# A nanobody against a Bordetella dehydrogenase domain

The surface this nanobody covers is a patch of helices and loops, with charged and hydrophobic side chains lying side by side. It belongs to a Bordetella 6-phosphogluconate dehydrogenase NADP-binding domain-containing protein.

Target sequence: MDTISIIGLNDTGAHAARQLLACQPDCDITVYDRDPLRGEAFRGQATLAGSPAEALRESRLIVLALSDPHEIDRVLRRYSDGDVTVTLRGKQVLDLCPHAGDWGRQLAHAIRAAGADYRPSTARELPGLIAGAVSARSP

Starting nanobody: EVQLVESGGGLVQPGGSLTLSCAASGFTFSDYIMAWYRQAPGKKRELVAYINTNGSTYYMKSVKGRFTISRDNAKNSVYLQMNSLRAEDTAVYYCAALDYSTGKVYWGQGTLVTVSS

The predicted pose of the binder on its target:
């Protein structure tokens, strides 16, 4: 059984979650948003994580859908553009809200240094990227 | 077209009570999760409470036990009873409706609550 965690349920993240629920019936979906109301829309269809740490723990495939740099740093426990201090070893992070410029490049670098594969993506690309990742998944 | 119109805001003394109302139109009210948010000056908007379609409720920690959210599906209305008001409750309060099937959130224009001596 494969699991996917979606962190951030703004319009982009919520759309991605609905697409994956429709297109990936063999995957369990976990969702998290800082605003509990946004997760409530998925009750009975997805697992509602109570924290970013829970969402990160549940899945190797992480869909990041956060546009606010401060929220991203909070989720990754990243201080002042520094290192990601949560373990991301063995994870794949698909970022649906990639940031341009130096901040975005530094984030990508920090995520990779923490042990994850990082890919900026769009919600439209996500079903194909997830299907490929699930097929290529190793224990 | 979805419309949410808040009312009931005003000036109240600490320890006082106030009831906010939100009249909704343009959607099947009983199918929506209804919520109250608030935004104090210079702060981010925060969820105060919501009430699900089955009547189950959620409250932020600082208001639990003091505030009560309720809905009247026959009147297409949601209410927030606010008791034991404190200065930190001063904010613009927004009614919100979550489309359960799409996850889209609709917002009202807000009503000001001021808690001051």
């Amino acid at each position: 059984m494969d699991t996917i965690s979606i962190i951030g349920l703004n319009d982009t993240g919520a759309h991605a979650a609905r697409q994956l629920l429709a297109c990936q019936p063999d995957c369990d979906i976990t969702v998290y948003d800082r605003d509990p109301l946004r997760g409530e829309a998925f009750r009975g269809q997805a697992t509602l994580a109570g924290s970013p740490a829970e969402a990160l723990r549940e899945s190797r495939l992480i869909v990041l859908a956060l546009s606010d740099p401060h929220e991203i740093d909070r989720v990754l426990r990243r201080y002042s553009d520094g290192d990601v201090t949560v373990t991301l070893r063995g994870k794949q992070v698909l970022d649906l809200c990639p940031h341009a410029g130096d901040w975005g490049r530094q984030l990508a670098h920090a995520i990779r240094a923490a042990g994850a594969d990082y890919r900026p993506s769009t919600a439209r690309e996500l079903p194909g990227l997830i299907a490929g990742a699930v097929s290529a998944r190793s224990p | 077209e979805v419309q949410l119109v808040e009312s009931g805001g005003g000036l109240v003394q600490p320890g006082g009570s106030l009831t906010l109302s939100c009249a909704a139109s343009g959607f099947t009210f009983s199918d929506y999760i209804m919520a109250w948010y608030r935004q104090a000056p210079g702060k981010k908007r925060e969820l105060v409470a919501y009430i699900n379609t089955n009547g189950s409720t959620y409250y932020m920690k600082s208001v639990k036990g003091r505030f009560t959210i309720s809905r009247d599906n026959a009147k297409n209305s949601v209410y927030l009873q606010m008791n034991s008001l404190r200065a930190e409750d001063t904010a613009v309060y927004y009614c919100a409706a979550l489309d359960y099937s799409t996850g889209k959130v609709y917002w009202g224009q807000g009503t000001l609550v001021t808690v001051s001596s």

Every structure and binding outcome here is computed, with nothing measured at the bench. Each design is compared with its parent, the best design so far. Numbering runs sequentially along each chain rather than by an antibody scheme, and residues are the binder's unless marked as the target's.

## CDR2 and CDR3

Q: How do Tyr50Leu, Tyr58Arg, Thr102Val and Val105Ala affect recognition of the target?

A: Predicted recognition suffers. CDR2 loses two aromatic rings, while CDR3 loses a hydroxyl and some bulk. Neither this design nor its parent docks reliably, so contacts cannot explain the difference.

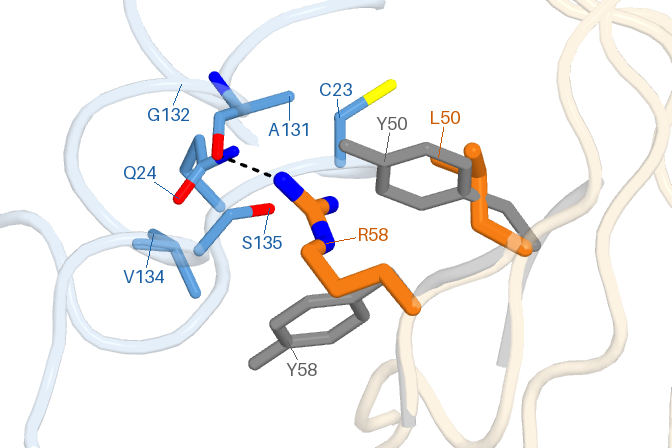
Tyr58Arg and Tyr50Leu near target Cys23, Gln24 and Val134, with the parent overlaid on the new pose (old side chains gray, new ones orange, target residues blue). In every panel, a dashed line is a polar contact in that particular model; the description keeps to bonds found in a majority of the models.

Q: How do Tyr50Trp, Asn52Arg, Thr102Asp and Val105Trp rate as replacements?

A: Harmful, most likely. CDR2 and CDR3 each receive a bulky tryptophan and a charge, but the binder's position remains too uncertain to suggest a cause.

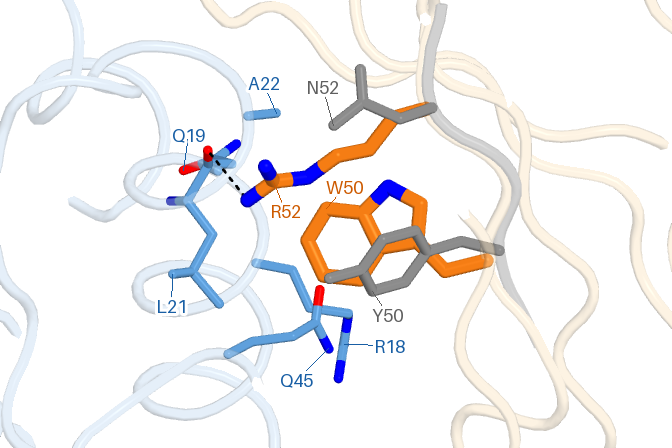
Tyr50Trp and Asn52Arg near target Arg18, Gln19 and Gln45, with the parent overlaid on the new pose.

Q: Is binding impaired by Tyr50Arg alone?

A: Yes, it is predicted to be. Even without a dependable pose, this suggests that the CDR2 position suits tyrosine better than a flexible, positive side chain.

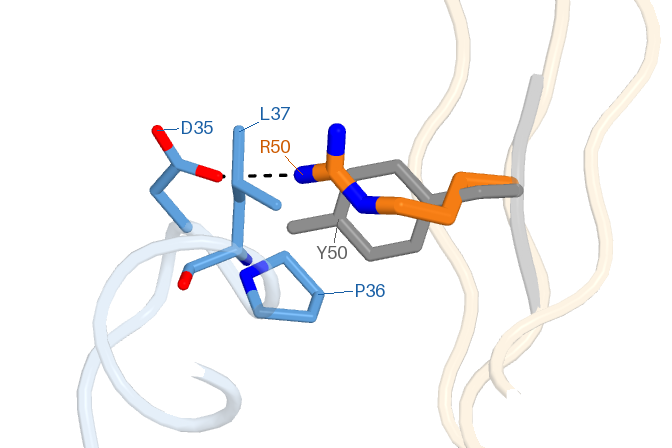
Tyr50Arg near target Asp35, Pro36 and Leu37, with the parent overlaid on the new pose.

Q: What is the expected outcome of Tyr100Pro?

A: Binding is likely much improved, and this design becomes the parent. The nanobody now takes a well-defined position, with Pro100 in CDR3 against target Ala41. Proline restricts the backbone, which may bias the loop toward a shape that fits.

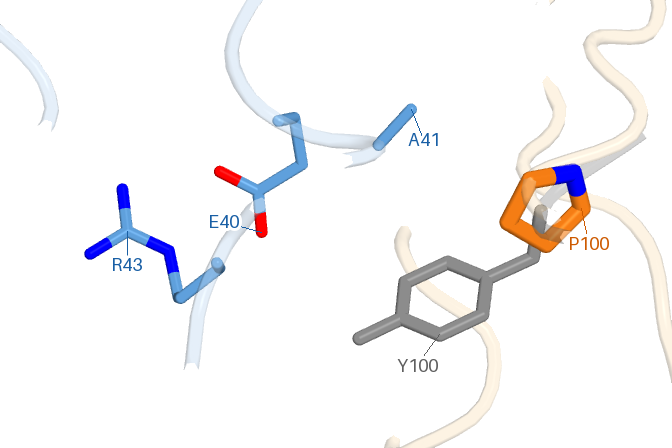
Tyr100Pro beside target Glu40, Ala41 and Arg43.

## Around target Pro36, Leu37 and Arg38

Q: Is a design with Tyr50Phe, Leu98Val, Ser101Asn and Gly103Ala worse at binding than its parent?

A: No, it is predicted to be about equivalent, and the parent stays. Phe50 still rests on target Pro36, Leu37 and Glu40, but lacks the hydroxyl that bonds to the glutamate. Val98 keeps target Leu37 and loses target Ala41. Asn101 preserves a backbone hydrogen bond to target Arg18, while Thr102 loses its own. Ala103 gains contact with target Phe42, perhaps offsetting these losses.

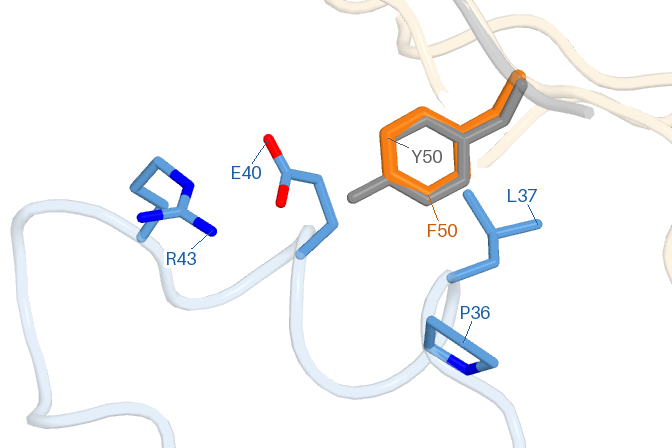
Tyr50Phe beside target Pro36, Leu37 and Glu40.

Q: Would Tyr50Gly and Thr102Asp make a stronger or weaker binder?

A: Much weaker, by prediction, with no clear docking position. Glycine removes both the ring covering target Pro36 and Leu37 and the hydrogen bond to target Glu40. That is a plausible cause, though Thr102, whose backbone bonds to target Arg18, changes too.

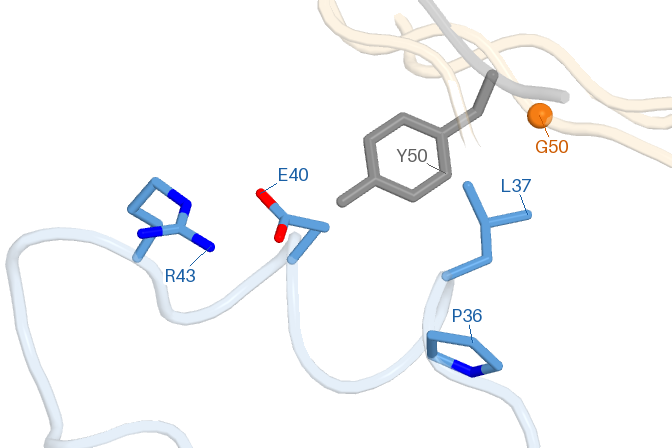
Tyr50Gly beside target Pro36, Leu37 and Glu40.

Q: What do Ala35Tyr, Tyr50Phe, Pro100Val and Thr102Gln do to recognition?

A: Predicted recognition suffers badly, and the pose becomes uncertain. Ala35 in CDR1 touches target Leu37 in the parent, where a tyrosine may not fit. CDR3 also loses its proline. Since Phe50 is tolerated in an earlier design, it seems a less likely cause.

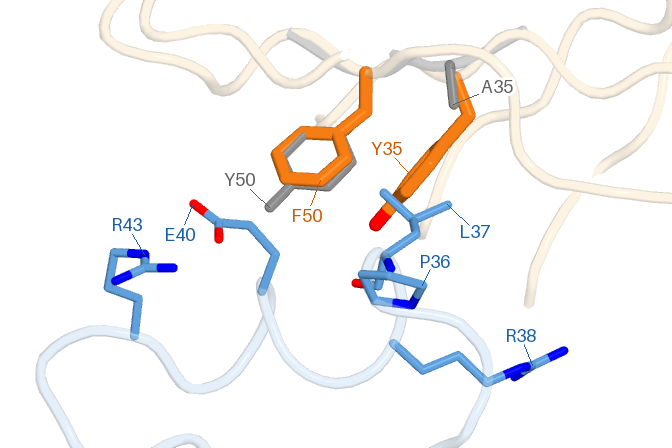
Tyr50Phe and Ala35Tyr near target Pro36, Leu37 and Glu40, overlaid on the parent's pose.

Q: How should we rate Asp31Ser with Val105Ile?

A: Beneficial, most likely, and both carry forward. Val105 only grazes target Arg38, whereas the longer isoleucine settles against it, plausibly along the arginine's hydrocarbon stem. Thr102 loses its backbone bond to target Arg18. Position 31 in CDR1 makes no lasting contact either way, so Ile105 is the likelier contributor, though it is not tested alone.

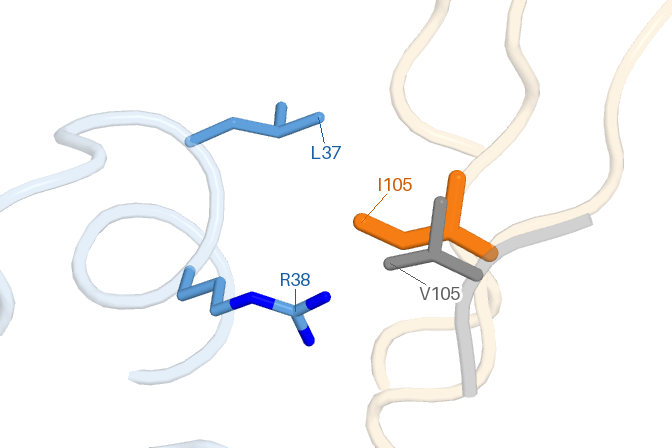
Val105Ile beside target Leu37 and Arg38.

## CDR1 and the tip of CDR3

Q: Do Ala35Val, Asn52Asp, Thr102Asn and Gly103Ala impair binding?

A: Yes, predicted binding drops sharply, leaving no trustworthy pose. Asn52 hydrogen-bonds to target Glu40, so aspartate would put two negative charges together. Val35 adds bulk beside target Leu37. Either may matter more than the CDR3 replacements, at positions that only brush the target in the parent.

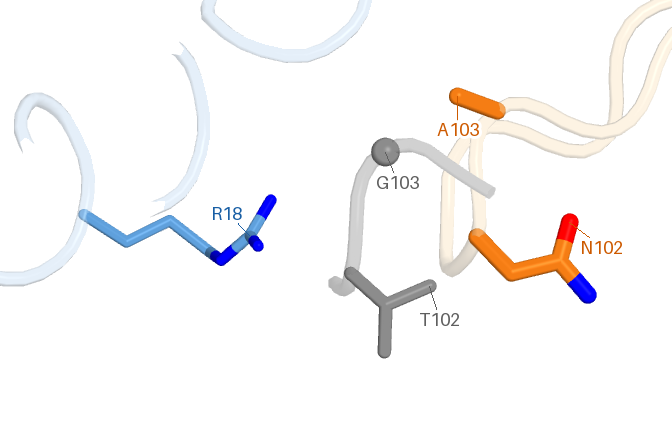
Gly103Ala and Thr102Asn beside target Arg18.

Q: What should we expect from Thr53Arg, Tyr58His, Pro100Tyr and Gly103Asn?

A: Binding is likely impaired. Tyr100 still touches target Ala41 but loses Pro100's backbone bond to target Arg18. Positions 58 and 50 both let go of target Pro36, and Arg53 finds no steady partner. Asn103 adds hydrogen bonds to target Leu9 and Arg38 and touches target Ala14, apparently too little to compensate.

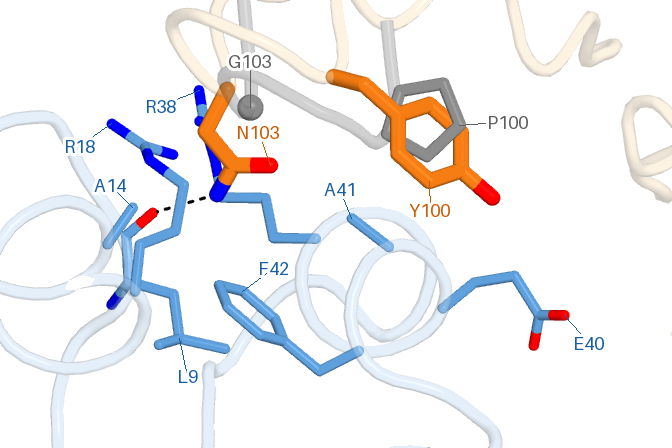
Gly103Asn and Pro100Tyr among target Leu9, Ala14, Arg18, Arg38 and Ala41.

Q: Does the Ala35Val design bind less well than its parent?

A: Yes, far less well in the prediction. Valine still meets target Leu37, but binder Tyr37 loses its packing on target Asp35, and Ile105 loses target Arg38. The extra bulk probably pushes the surfaces apart, which would also fit the poor result of the design containing Tyr35.

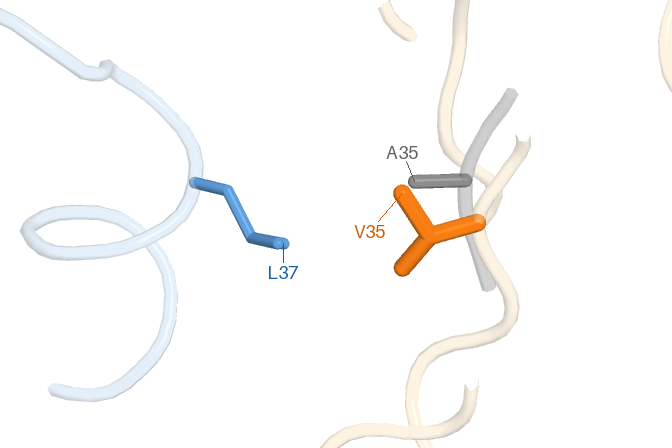
Ala35Val beside target Leu37.

Q: Is the binder stronger or weaker with Ser56Lys, Pro100Ile, Gly103Asn and Lys104Gly?

A: It is computed to be weaker. Lys56 brings a positive charge near target Arg43, where serine has no steady contact. Ile100 keeps the backbone bond to target Arg18 but loses target Ala41. Asn103 makes its hydrogen bonds again, and position 104 stays off the interface. Repulsion or the missing proline could be responsible.

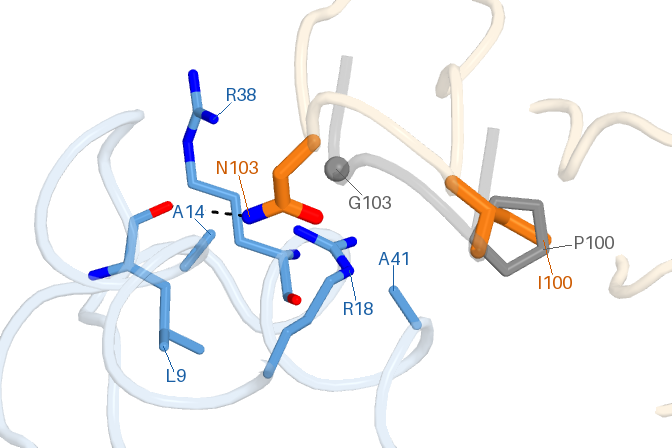
Gly103Asn and Pro100Ile among target Leu9, Ala14, Arg18, Arg38 and Ala41.

Q: How does recognition respond to Ile33Leu, Leu98Tyr, Pro100Tyr and Ile105Val?

A: Modelled recognition suffers greatly, and docking becomes unreliable. In the parent, these four side chains together cover target Leu37, Arg38, Glu40 and Ala41. Reshaping them all probably spoils a close fit, though their effects cannot be separated.

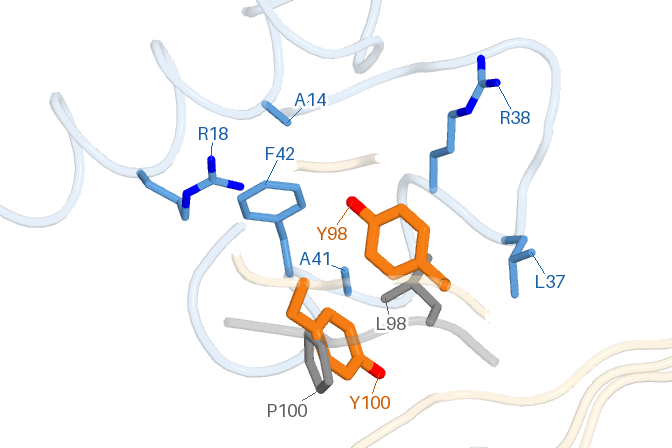
Leu98Tyr and Pro100Tyr near target Arg18, Leu37, Arg38 and Ala41.

Q: How do Asn54Gly and Gly103Asn rate?

A: Neutral, most likely, so the parent stays. Position 54 in CDR2 has no stable contact before or after. Unlike glycine, Asn103 reaches the backbone of target Leu9 with a hydrogen bond, rests on target Ala14 and bonds through its own backbone to target Arg38. Those bonds may only repay the cost of shedding water.

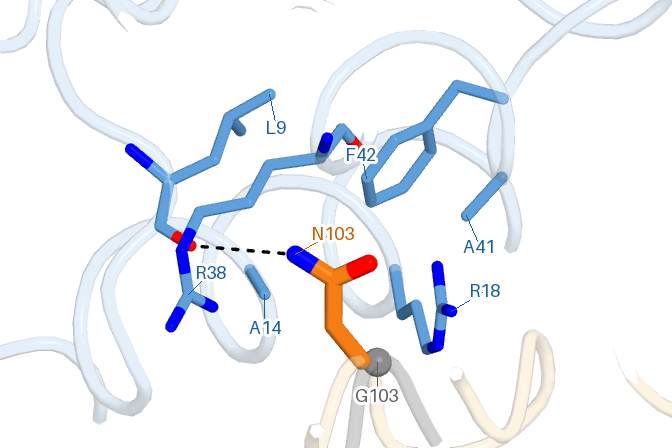
Gly103Asn among target Leu9, Ala14 and Arg38.

## Along the target helix from Leu37 to Ala41

Q: Is binding impaired by Ser31Thr, Ile33Tyr, Ser56Arg and Gly103Asn?

A: Not at all; predicted binding is enhanced, and all four enter the parent. Tyr33 keeps isoleucine's contacts with target Leu37 and Glu40 and adds target Ala41. Arg56 lies against the like-charged target Arg43 but, unlike the earlier lysine, forms a salt bridge with target Glu40. Asn103 bonds to the backbones of target Leu9 and Arg38, while Thr31 has no steady partner.

Elsewhere, Leu98 gains target Arg38 as Ala35 and Leu47 lose target Leu37. Tyr33 and Arg56 are plausible contributors, but neither is isolated.

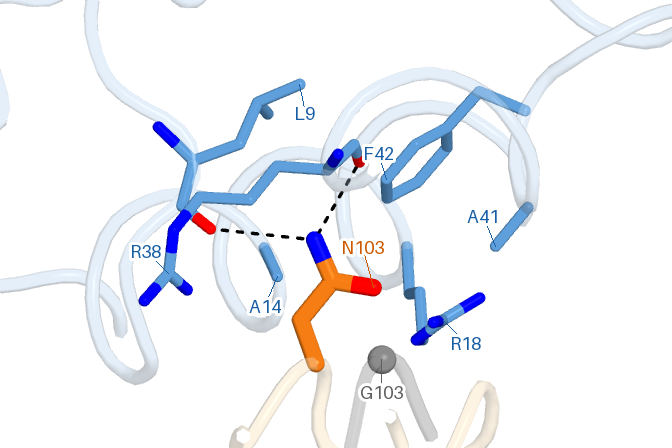
Gly103Asn with target Leu9, Ala14, Arg18 and Arg38.

Q: What outcome is expected for Tyr33Leu, Leu98Arg, Ser101Glu and Asn103Asp?

A: Binding is likely much impaired, with no settled pose. The ring at position 33 disappears, and three charges enter CDR3. Arg98 would face target Leu37 and the positive target Arg38, while Asp103 lacks the amide that donates hydrogen bonds to the target backbone. Any of these could contribute.

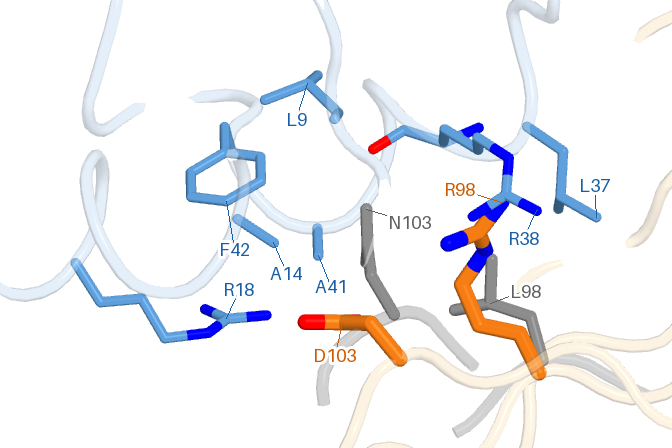
Asn103Asp and Leu98Arg near target Leu9, Leu37 and Arg38, overlaid on the parent's pose.

Q: Is the Leu98Lys design a worse binder than its parent?

A: Yes, it is predicted to be far worse and no longer docks convincingly. Leu98 nestles against target Leu37 and Arg38. Lysine would probably bury a positive charge in that hydrophobic contact, right beside another positive charge.

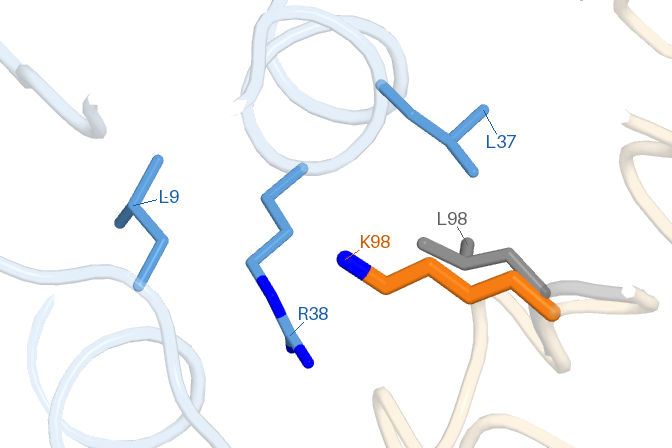
Leu98Lys near target Leu9, Leu37 and Arg38, overlaid on the parent's pose.

Q: Would Tyr50Leu with Ile105Glu strengthen or weaken binding?

A: They are expected to weaken it greatly, and the pose is again uncertain. Leucine lacks Tyr50's flat ring over target Pro36 and Leu37 and its hydroxyl for target Glu40. Glu105 could in principle pair with target Arg38, but any attraction seems insufficient to offset the loss of tyrosine and isoleucine.

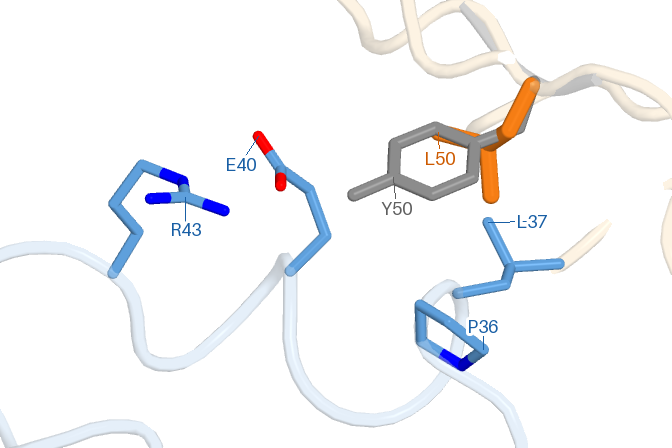
Tyr50Leu near target Pro36, Leu37 and Glu40, overlaid on the parent's pose.

## The whole interface

The best design differs from the start by Asp31Thr, Ile33Tyr, Ser56Arg, Tyr100Pro, Gly103Asn and Val105Ile. It is predicted to bind far better, with a confidently modelled interface.

Its sequence: EVQLVESGGGLVQPGGSLTLSCAASGFTFSTYYMAWYRQAPGKKRELVAYINTNGRTYYMKSVKGRFTISRDNAKNSVYLQMNSLRAEDTAVYYCAALDPSTNKIYWGQGTLVTVSS

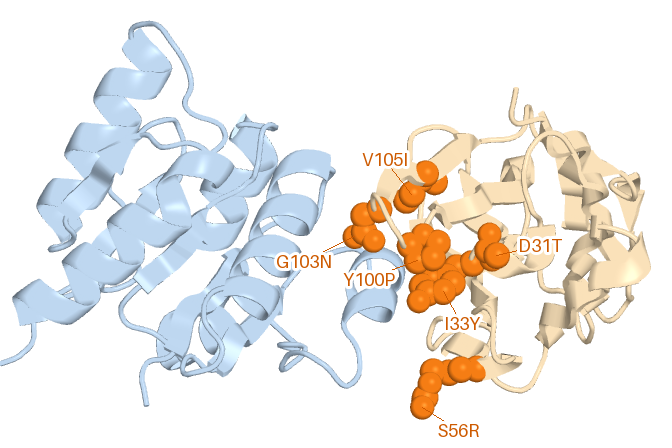
The final complex, with the target pale blue, the binder pale orange and side chains that differ from the start as orange spheres.

The predictions favor a binder that surrounds target Leu37 with aromatic and hydrophobic side chains: Tyr33, Tyr50, Leu98 and framework Tyr37. Target Glu40 takes polar partners, with hydrogen bonds from Tyr50 and Asn52 and a salt bridge from Arg56. In CDR3, they favor proline at 100, backbone bonds to target Arg18 and isoleucine at 105 against target Arg38. Asn103 fits, though its extra bonds bring no clear gain.

The clearest things to avoid are added bulk at position 35 and a positive charge at 98. Designs lacking an aromatic ring at 50 or the proline at 100 also fare consistently worse in the predictions.